# Shaping a nanobody against an S24 family peptidase

The target, an S24 family peptidase from Bacillaceae (possibly one domain of it): MLNNSFELEVAGNAMEPVLIEGDEIAVDIKLNPRTNGKDLAVIEVDGNYHICRLARFGRQLLMLHDNGPTVAIGEDRVKIIGKVVGATNYSINENNHSAANTMAIA

The starting binder, a nanobody of 118 residues: QVQLVEYGGGSVQAGGYLRLSCVASGSTSSIIISGWYRQAPGKERELVASIERGGGTNYADSVKGRFTISRDNAKNTVYLQMNSLKPEDTAVYYCAALSYGRSVTTYWGQGTQVTVSS

Structure prediction before any mutation:
Amino acid sequence: MLNNSFELEVAGNAMEPVLIEGDEIAVDIKLNPRTNGKDLAVIEVDGNYHICRLARFGRQLLMLHDNGPTVAIGEDRVKIIGKVVGATNYSINENNHSAANTMAIA
Amino acid sequence: QVQLVEYGGGSVQAGGYLRLSCVASGSTSSIIISGWYRQAPGKERELVASIERGGGTNYADSVKGRFTISRDNAKNTVYLQMNSLKPEDTAVYYCAALSYGRSVTTYWGQGTQVTVSS
């Protein structure tokens, strides 16, 4: 379902190879990403969107990156935006024009 | 699999100190964060201190400045130095380690009692 989703552009390389800088992702705000390290999530921390997988340790949320460091953040500082449900890979898909105006740090 | 064994719990008077140790064995290379939780009777288990693989530490406000978490990678051991102990620090202390390999798994020790008397 796409009526509760929006698009973001990937900034950075911390989720390589699954996401590459410039990829577009679709985020479904009705889906709650699992905290078992398997889902791709978008979170908001201090006004910025971040793309990561999630885990919990105490009252901390862990940002798990496929190609980058783990970052622990107090859960009260994090807004979970939603689950990534789609992505455009620029190397495979040449129709990558985007309505996305917002970047997510990866 | 990861096994955690705590050492160093006991009884102490207020103002005293204790050092807890948590020795990890098994697949320890996948541990990305370790820490100490505590649980007092009738209260929820709370994270007291954590240490990330890269060395970053975090502390509960109630222990900041009094407790220090550290790690000896050669011994696969995480320590909690507890200074200036107060009766409200009385709890069962649990070592925990979160492993990130094919799946995310949190491993727990059996717990060690810390009792601080007036």

The site lies on target strands bearing Ala55, Phe57, Gln60, Leu62, Leu64 and Ala72, bordered by loops that include Asn36, Gly37, Lys38, Gly58 and Thr70. The nanobody meets it with all three binding loops, the CDRs, and with framework residues Tyr37 and Leu47. Numbering runs sequentially along each chain and follows no antibody scheme.

However plausible they look, the structures and binding effects here are computed, and none has been measured. Each mutant is made from the best design so far and compared with it, and only improvements are carried forward.

## CDR2 and CDR3

In the binder, Ser50 of CDR2 rests against the target's Phe57 and hydrogen-bonds to its Gln60, while Val104 of CDR3 meets target Asn36 and Ala55. If the S50R+V104M mutant were built, would it outbind the starting design?

Probably not; it is predicted to fall far short, with no reliable binding pose. A long, charged arginine may not fit where serine sat, but either substitution could be responsible.

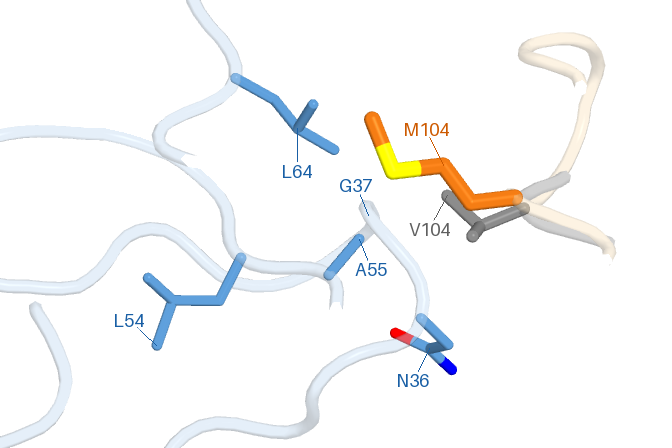
V104M laid onto the earlier pose near target Asn36, Ala55 and Leu64, with the old side chain gray, the new one orange and target residues blue. These views use one predicted model apiece and draw its polar contacts as dashes; the discussion ignores those that don't recur across predictions.

The binder's Arg102 only grazes the target's Lys38, and Val104 still lies against target Asn36 and Ala55. Could R102G+V104L give a tighter hold?

Yes, the predicted hold is tighter, and this becomes the best design so far. Gly102 stays marginal, while Leu104 adds contact with target Gly37. The binder's Tyr100 gains a hydrogen bond to that glycine's backbone, though its Leu98 loses target Leu62. Removing a positive charge near a lysine could help, as could the larger side chain at 104; this mutant alone cannot say which.

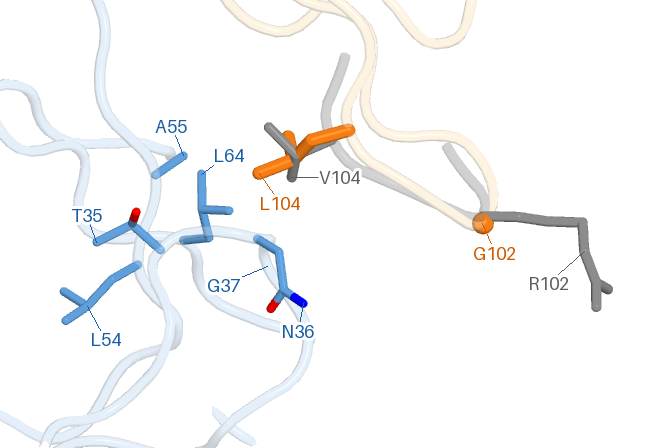
R102G+V104L, with target Asn36, Gly37, Ala55 and Leu64.

In CDR3, Leu98 now leans on the target's Phe57, and Leu104 covers target Asn36, Gly37 and Ala55. Would L98R+L104M help or hurt the interaction?

It is predicted to hurt badly, leaving no dependable pose. Arginine at 98 would bring a charge into nonpolar surroundings, which is usually costly. Yet methionine at 104 has now appeared in two mutants that fare poorly, so it remains a suspect too.

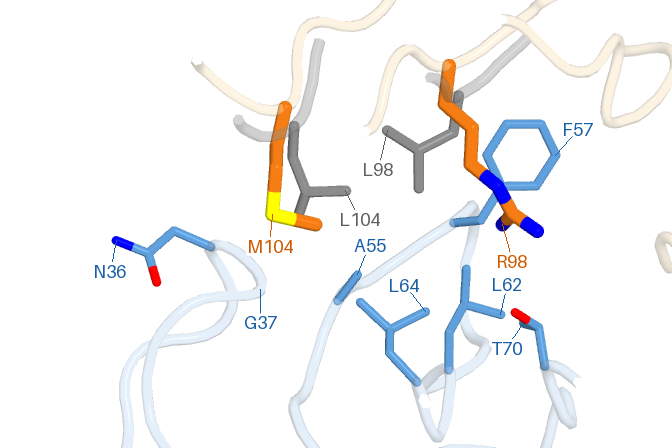
L98R+L104M laid onto the earlier pose, near target Asn36, Ala55, Phe57 and Leu62.

Take the binder's Leu104 alone, on that same patch of target Asn36, Gly37 and Ala55. Does the L104F mutant retain less affinity than the best design so far?

No, its computed affinity is about the same, and leucine stays. The ring reaches target Leu64 as well, and the binder's Asn58 gains a hydrogen bond to the backbone of target Ala72. However, binder Leu47 trades target Phe57 and Gly58 for Gln60, and Tyr100 loses its bond to target Gly37. The gains and losses appear to cancel.

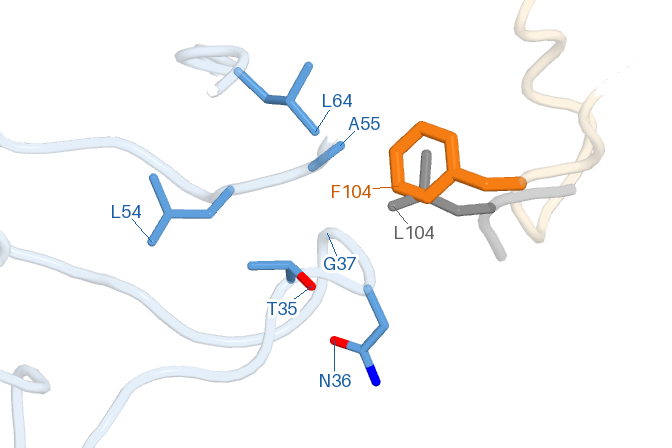
L104F beside target Asn36, Gly37, Ala55 and Leu64.

## CDR1 and CDR3

The binder's Gly35, in CDR1, lies at the fringe of target Phe57. Its Tyr100 contacts target Gly37 and Leu64 and hydrogen-bonds to the Gly37 backbone. Would a G35N+Y100S mutant beat the best design so far?

Probably not; the prediction is far weaker binding, with no settled pose. Serine keeps a hydroxyl but lacks tyrosine's reach and ring, and asparagine adds bulk where there was no side chain. Either could disturb the fit.

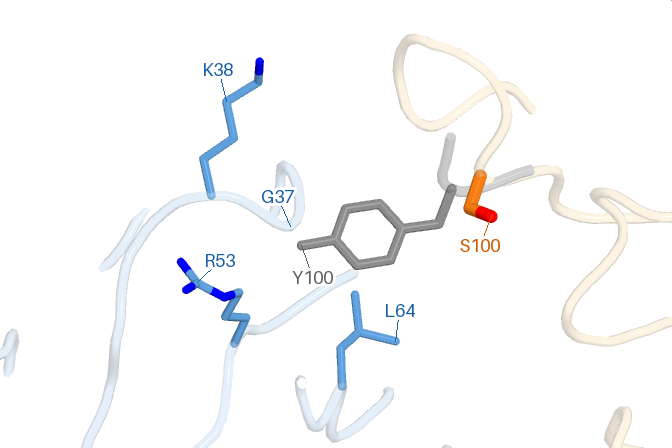
Y100S, with target Gly37, Lys38, Arg53 and Leu64.

In CDR1, Ile32 brushes the target's Leu62, Leu64 and Thr70, while the binder's Leu104 covers target Asn36, Gly37 and Ala55. Could I32R+L104E tighten the grip?

No, the modelled grip is far looser, and the pose is uncertain. Both substitutions put a charge where a hydrocarbon side chain stood. Shedding water from either charge without a good partner would be expensive, though their effects cannot be separated.

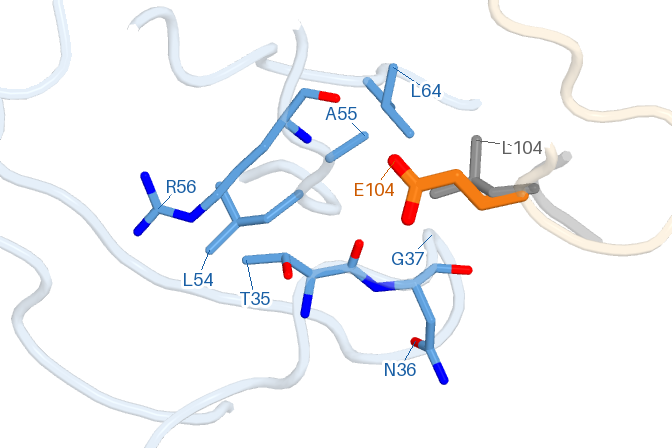
L104E laid onto the earlier pose, near target Asn36, Gly37, Ala55 and Arg56.

L104V takes the leucine off target Asn36, Gly37 and Ala55 and restores the binder's original valine. Would that help or hurt?

It is expected to help, and this becomes the best design so far. Val104 meets target Asn36 and Ala55 and forms a main-chain hydrogen bond with Asn36. Binder Ser103 settles against target Lys38, although Glu52 loses a hydrogen bond to the backbone of target Ala72. Valine's preference for an extended backbone may suit the new pairing. The design now differs from the start only by R102G, so that substitution, rather than the leucine, explains the earlier gain.

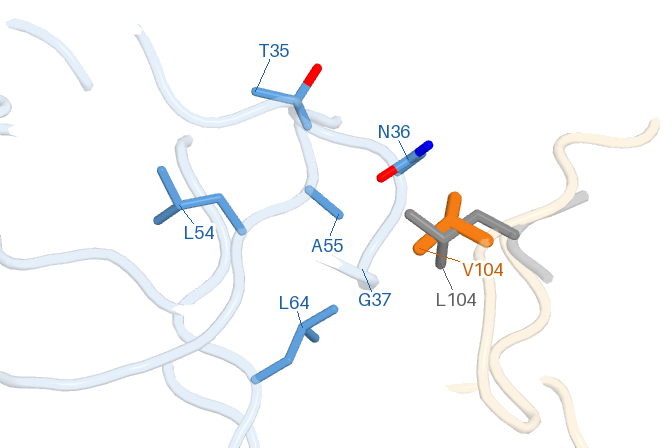
L104V beside target Asn36, Gly37 and Ala55.

The binder's Ile33, in CDR1, touches both Phe57 and Leu62 of the target. Does the I33T mutant retain less affinity?

Yes, it is predicted to retain less. Thr33 keeps Phe57 but no longer reaches Leu62. Threonine branches as isoleucine does, but it is shorter and carries a hydroxyl, so it probably covers this oily patch less well.

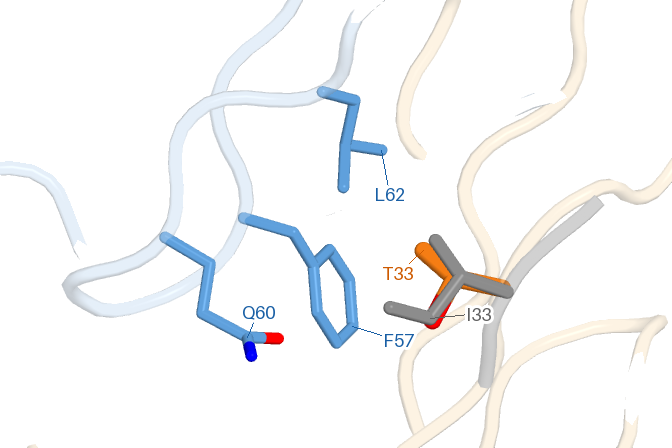
I33T with target Phe57, Gln60 and Leu62.

Next door, the binder's Ser34 has only slight contact with target Phe57, while Tyr100 spans target Gly37 and Leu64 and bonds to the Gly37 backbone. If built, would S34D+Y100T outdo the best design so far?

Probably not; it is computed to fall far behind, and no trustworthy pose emerges. Threonine is likely too short to do tyrosine's work, and aspartate brings a charge close to a nonpolar surface. The blame could lie with either.

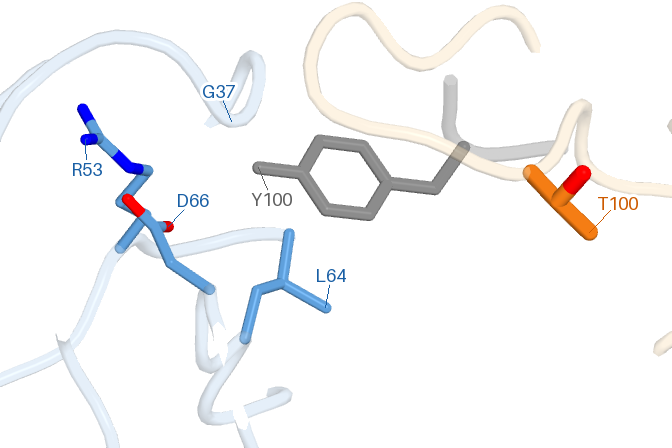
Y100T laid onto the earlier pose, near target Gly37, Arg53, Leu64 and Asp66.

## Around the target's Phe57 and Lys38

At the base of CDR3, Ala96 sits against the target's Phe57 and Ala97 just skims it. Could the bulkier side chains of A96I+A97W give a firmer hold?

No, the predicted hold is much looser. Ile96 still meets Phe57, but Trp97 finds no lasting contact with the target. Meanwhile, binder Tyr37 loses Phe57 and Val104 loses target Ala55. The extra bulk, from one substitution or both, seems to push useful neighbours out of place.

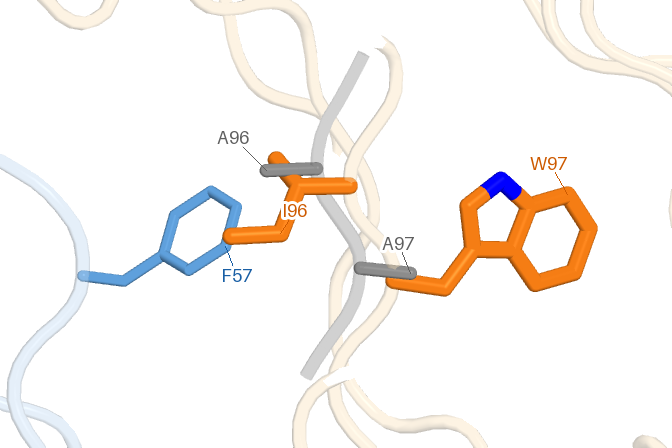
A96I+A97W beside target Phe57.

The binder's Ser103 rests against the target's Lys38. Would S103G help or hurt?

Neither, really, according to the prediction, so serine stays. Gly103 makes only glancing contact with target Asn36 and Lys38. The serine's contact apparently contributes little, a reminder that touching the target does not make a side chain important.

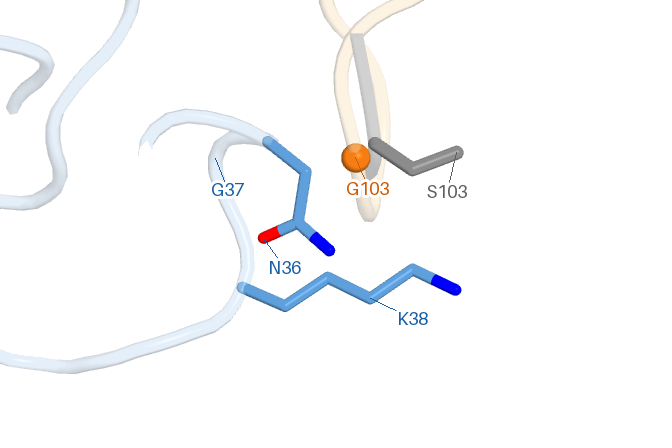
S103G near target Asn36, Gly37 and Lys38.

In the best design so far, Leu98 contacts both target Phe57 and Leu62. Does the L98A mutant keep less affinity?

Yes, its computed affinity is lower. Ala98 reaches only Phe57, and the interface shifts: binder Leu47 and Ser50 lose Phe57, with Leu47 also leaving target Gly58 for Gln60. Binder Tyr37 gains a hydrogen bond to the Phe57 backbone, and Glu44 gains a salt bridge to target Arg59. These polar additions apparently cannot repay the lost nonpolar packing.

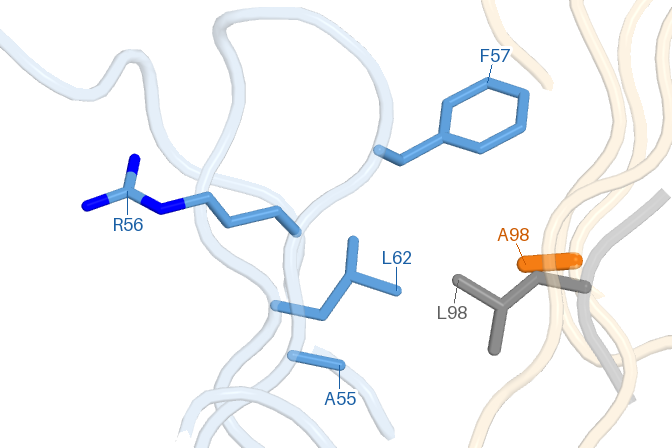
L98A with target Ala55, Phe57 and Leu62.

I33L swaps the binder's isoleucine, which lies against target Phe57 and Leu62, for its isomer. Would this mutant bind better than the best design so far?

Probably not; it is predicted to fall far short. Leu33 touches the same target residues, and binder Glu52 merely exchanges packing against target Ala72 for a hydrogen bond to its backbone. The contacts do not explain so large a loss. Branching next to the backbone may matter here, since threonine, which shares that feature with isoleucine, costs less.

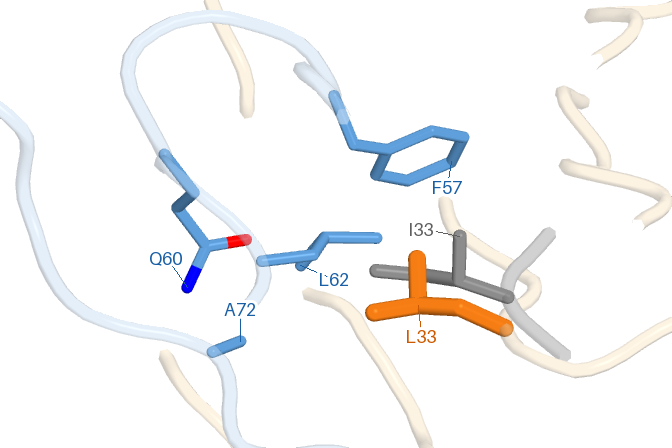
I33L with target Phe57, Gln60, Leu62 and Ala72.

The binder's Tyr100 lies across target Gly37 and Leu64, hydrogen-bonded to the Gly37 backbone. Could Y100N, with nothing else changed, strengthen the hold?

No, the modelled hold is weaker. Asn100 loses Gly37 and scarcely reaches Leu64, and binder Ser103 slips off target Lys38. Asparagine can form hydrogen bonds, but it probably lacks the length and flat surface to bridge the target's loop and strand. The same reading fits the serine and threonine mutants.

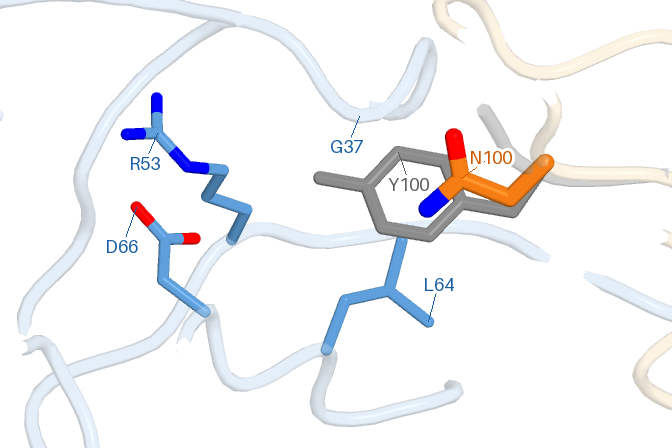
Y100N with target Gly37, Arg53, Leu64 and Asp66.

## CDR2 and the rim of the site

The binder's Ser50 sits against target Phe57 and hydrogen-bonds to target Gln60. Would S50N help or hurt the interaction?

The prediction is that it hurts a great deal. Asn50 preserves both interactions, but the binder's Leu47 loses target Phe57 and Gly58. A larger side chain at 50 may crowd this framework neighbour off the target, which would also fit the result with arginine.

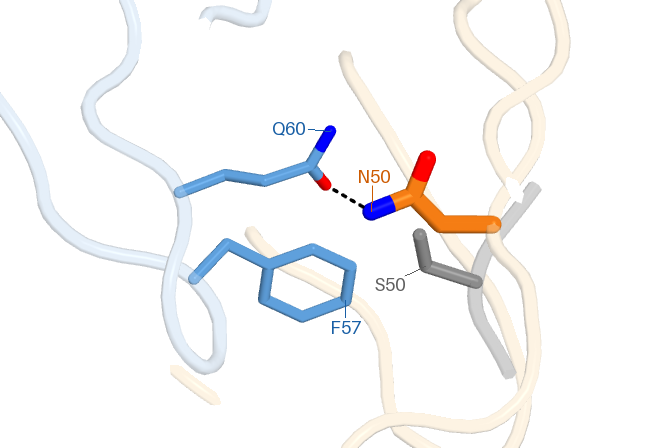
S50N beside target Phe57 and Gln60.

The binder's Ala97 only skims target Phe57, and Gly102 lies at the edge of target Gly37 and Lys38. Does A97L+G102D retain less affinity?

Yes, far less is predicted. Leu97 remains marginal, and Asp102 only grazes Lys38 despite their opposite charges. Binder Glu44 pairs with target Arg59, Leu47 moves from target Gly58 to Gln60, Asn58 loses Gln60, and Glu52 swaps packing for a backbone hydrogen bond at target Ala72. Bulk at 97 or the loss of glycine's flexibility could be unsettling CDR3.

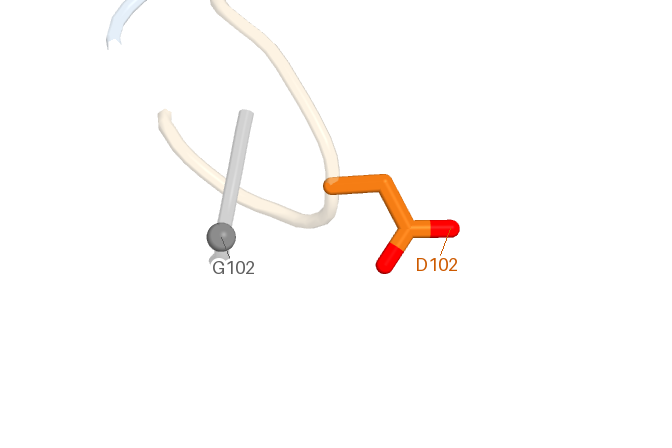
G102D, with no target residue close enough to be drawn.

Binder Ser103 touches target Lys38, and Val104 meets target Asn36 and Ala55, pairing its backbone with Asn36. Would an S103Q+V104F mutant surpass the best design so far?

Probably not; its predicted binding is weaker. Gln103 makes no stable contact. Phe104 adds target Gly37 and Leu64 but gives up the backbone bond, and binder Leu47 again abandons target Phe57 and Gly58. Phenylalanine earlier only matched leucine, which valine beat, so the ring may account for the loss, though glutamine could contribute.

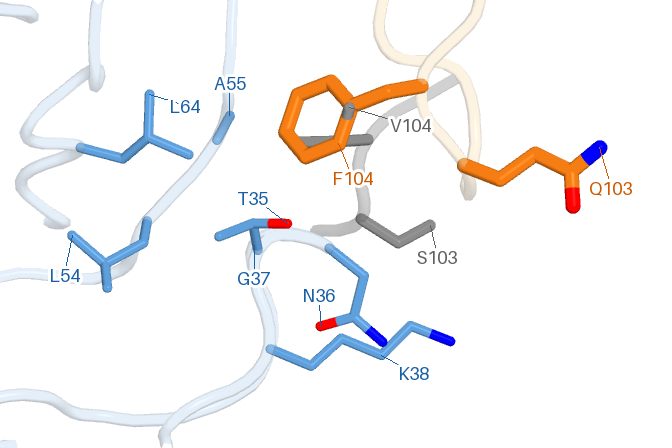
S103Q+V104F with target Asn36, Gly37, Lys38, Ala55 and Leu64.

The binder's Ile32 brushes target Leu62, Leu64 and Thr70, while Glu52 of CDR2 lies against target Ala72. Could I32L+E52L give a tighter hold?

Yes, the predicted hold is far tighter, and both substitutions are kept. Leu32 only grazes Leu64 and Thr70, and Leu52 meets Ala72 as the glutamate did, so the contacts alone do not explain the gain. A nonpolar leucine may suit the alanine better than a charge that must shed water, but neither substitution is tested alone.

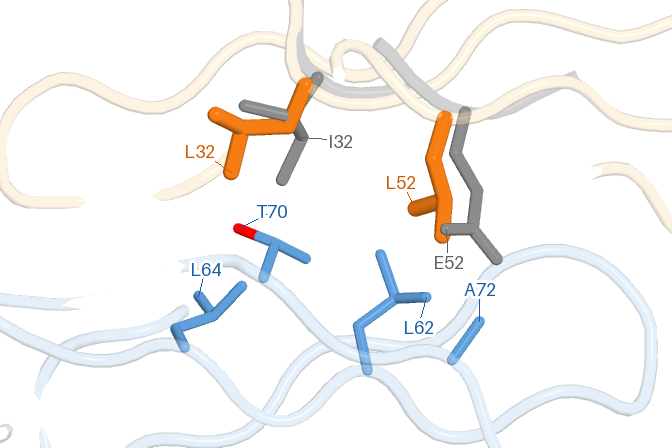
I32L+E52L with target Leu62, Leu64, Thr70 and Ala72.

## What this target wants from a binder

The best design overall carries I32L+E52L+R102G. It is predicted to bind far better than the start, and its interface is modelled with confidence.

Its sequence: QVQLVEYGGGSVQAGGYLRLSCVASGSTSSILISGWYRQAPGKERELVASILRGGGTNYADSVKGRFTISRDNAKNTVYLQMNSLKPEDTAVYYCAALSYGGSVTTYWGQGTQVTVSS

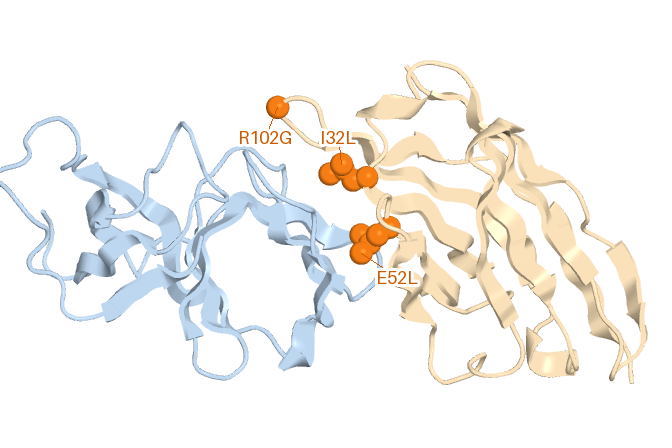
The whole final complex, with the target pale blue, the binder pale orange and the side chains that differ from the start as orange spheres.

The predictions favor a close, largely nonpolar fit around the target's Phe57 and Leu62. Binder Ile33 and Leu98 cover both, and shortening either costs predicted affinity; at 33, even leucine is a poor replacement. Small Ser50 and Ala96 appear to leave room for framework Tyr37 and Leu47 to lie against target Phe57 and Gly58, with Ser50 also bonding to target Gln60.

Toward the target's Asn36 to Lys38 loop, the predictions favor the long aromatic Tyr100, bridging target Gly37 and Leu64, and the compact Val104, whose backbone pairs with target Asn36. They prefer glycine to arginine at 102 and accept serine or glycine at 103. At the rim, they favor leucines at 32 and 52 as a pair, the latter against target Ala72.

They argue against enlarging position 50 or shrinking Tyr100. Less certainly, since these changes come only in pairs, they discourage bulk at 96 and 97 and new charges beside the nonpolar patch. Above all, they favor preserving the packing around the target's Phe57 over collecting extra contacts at its expense.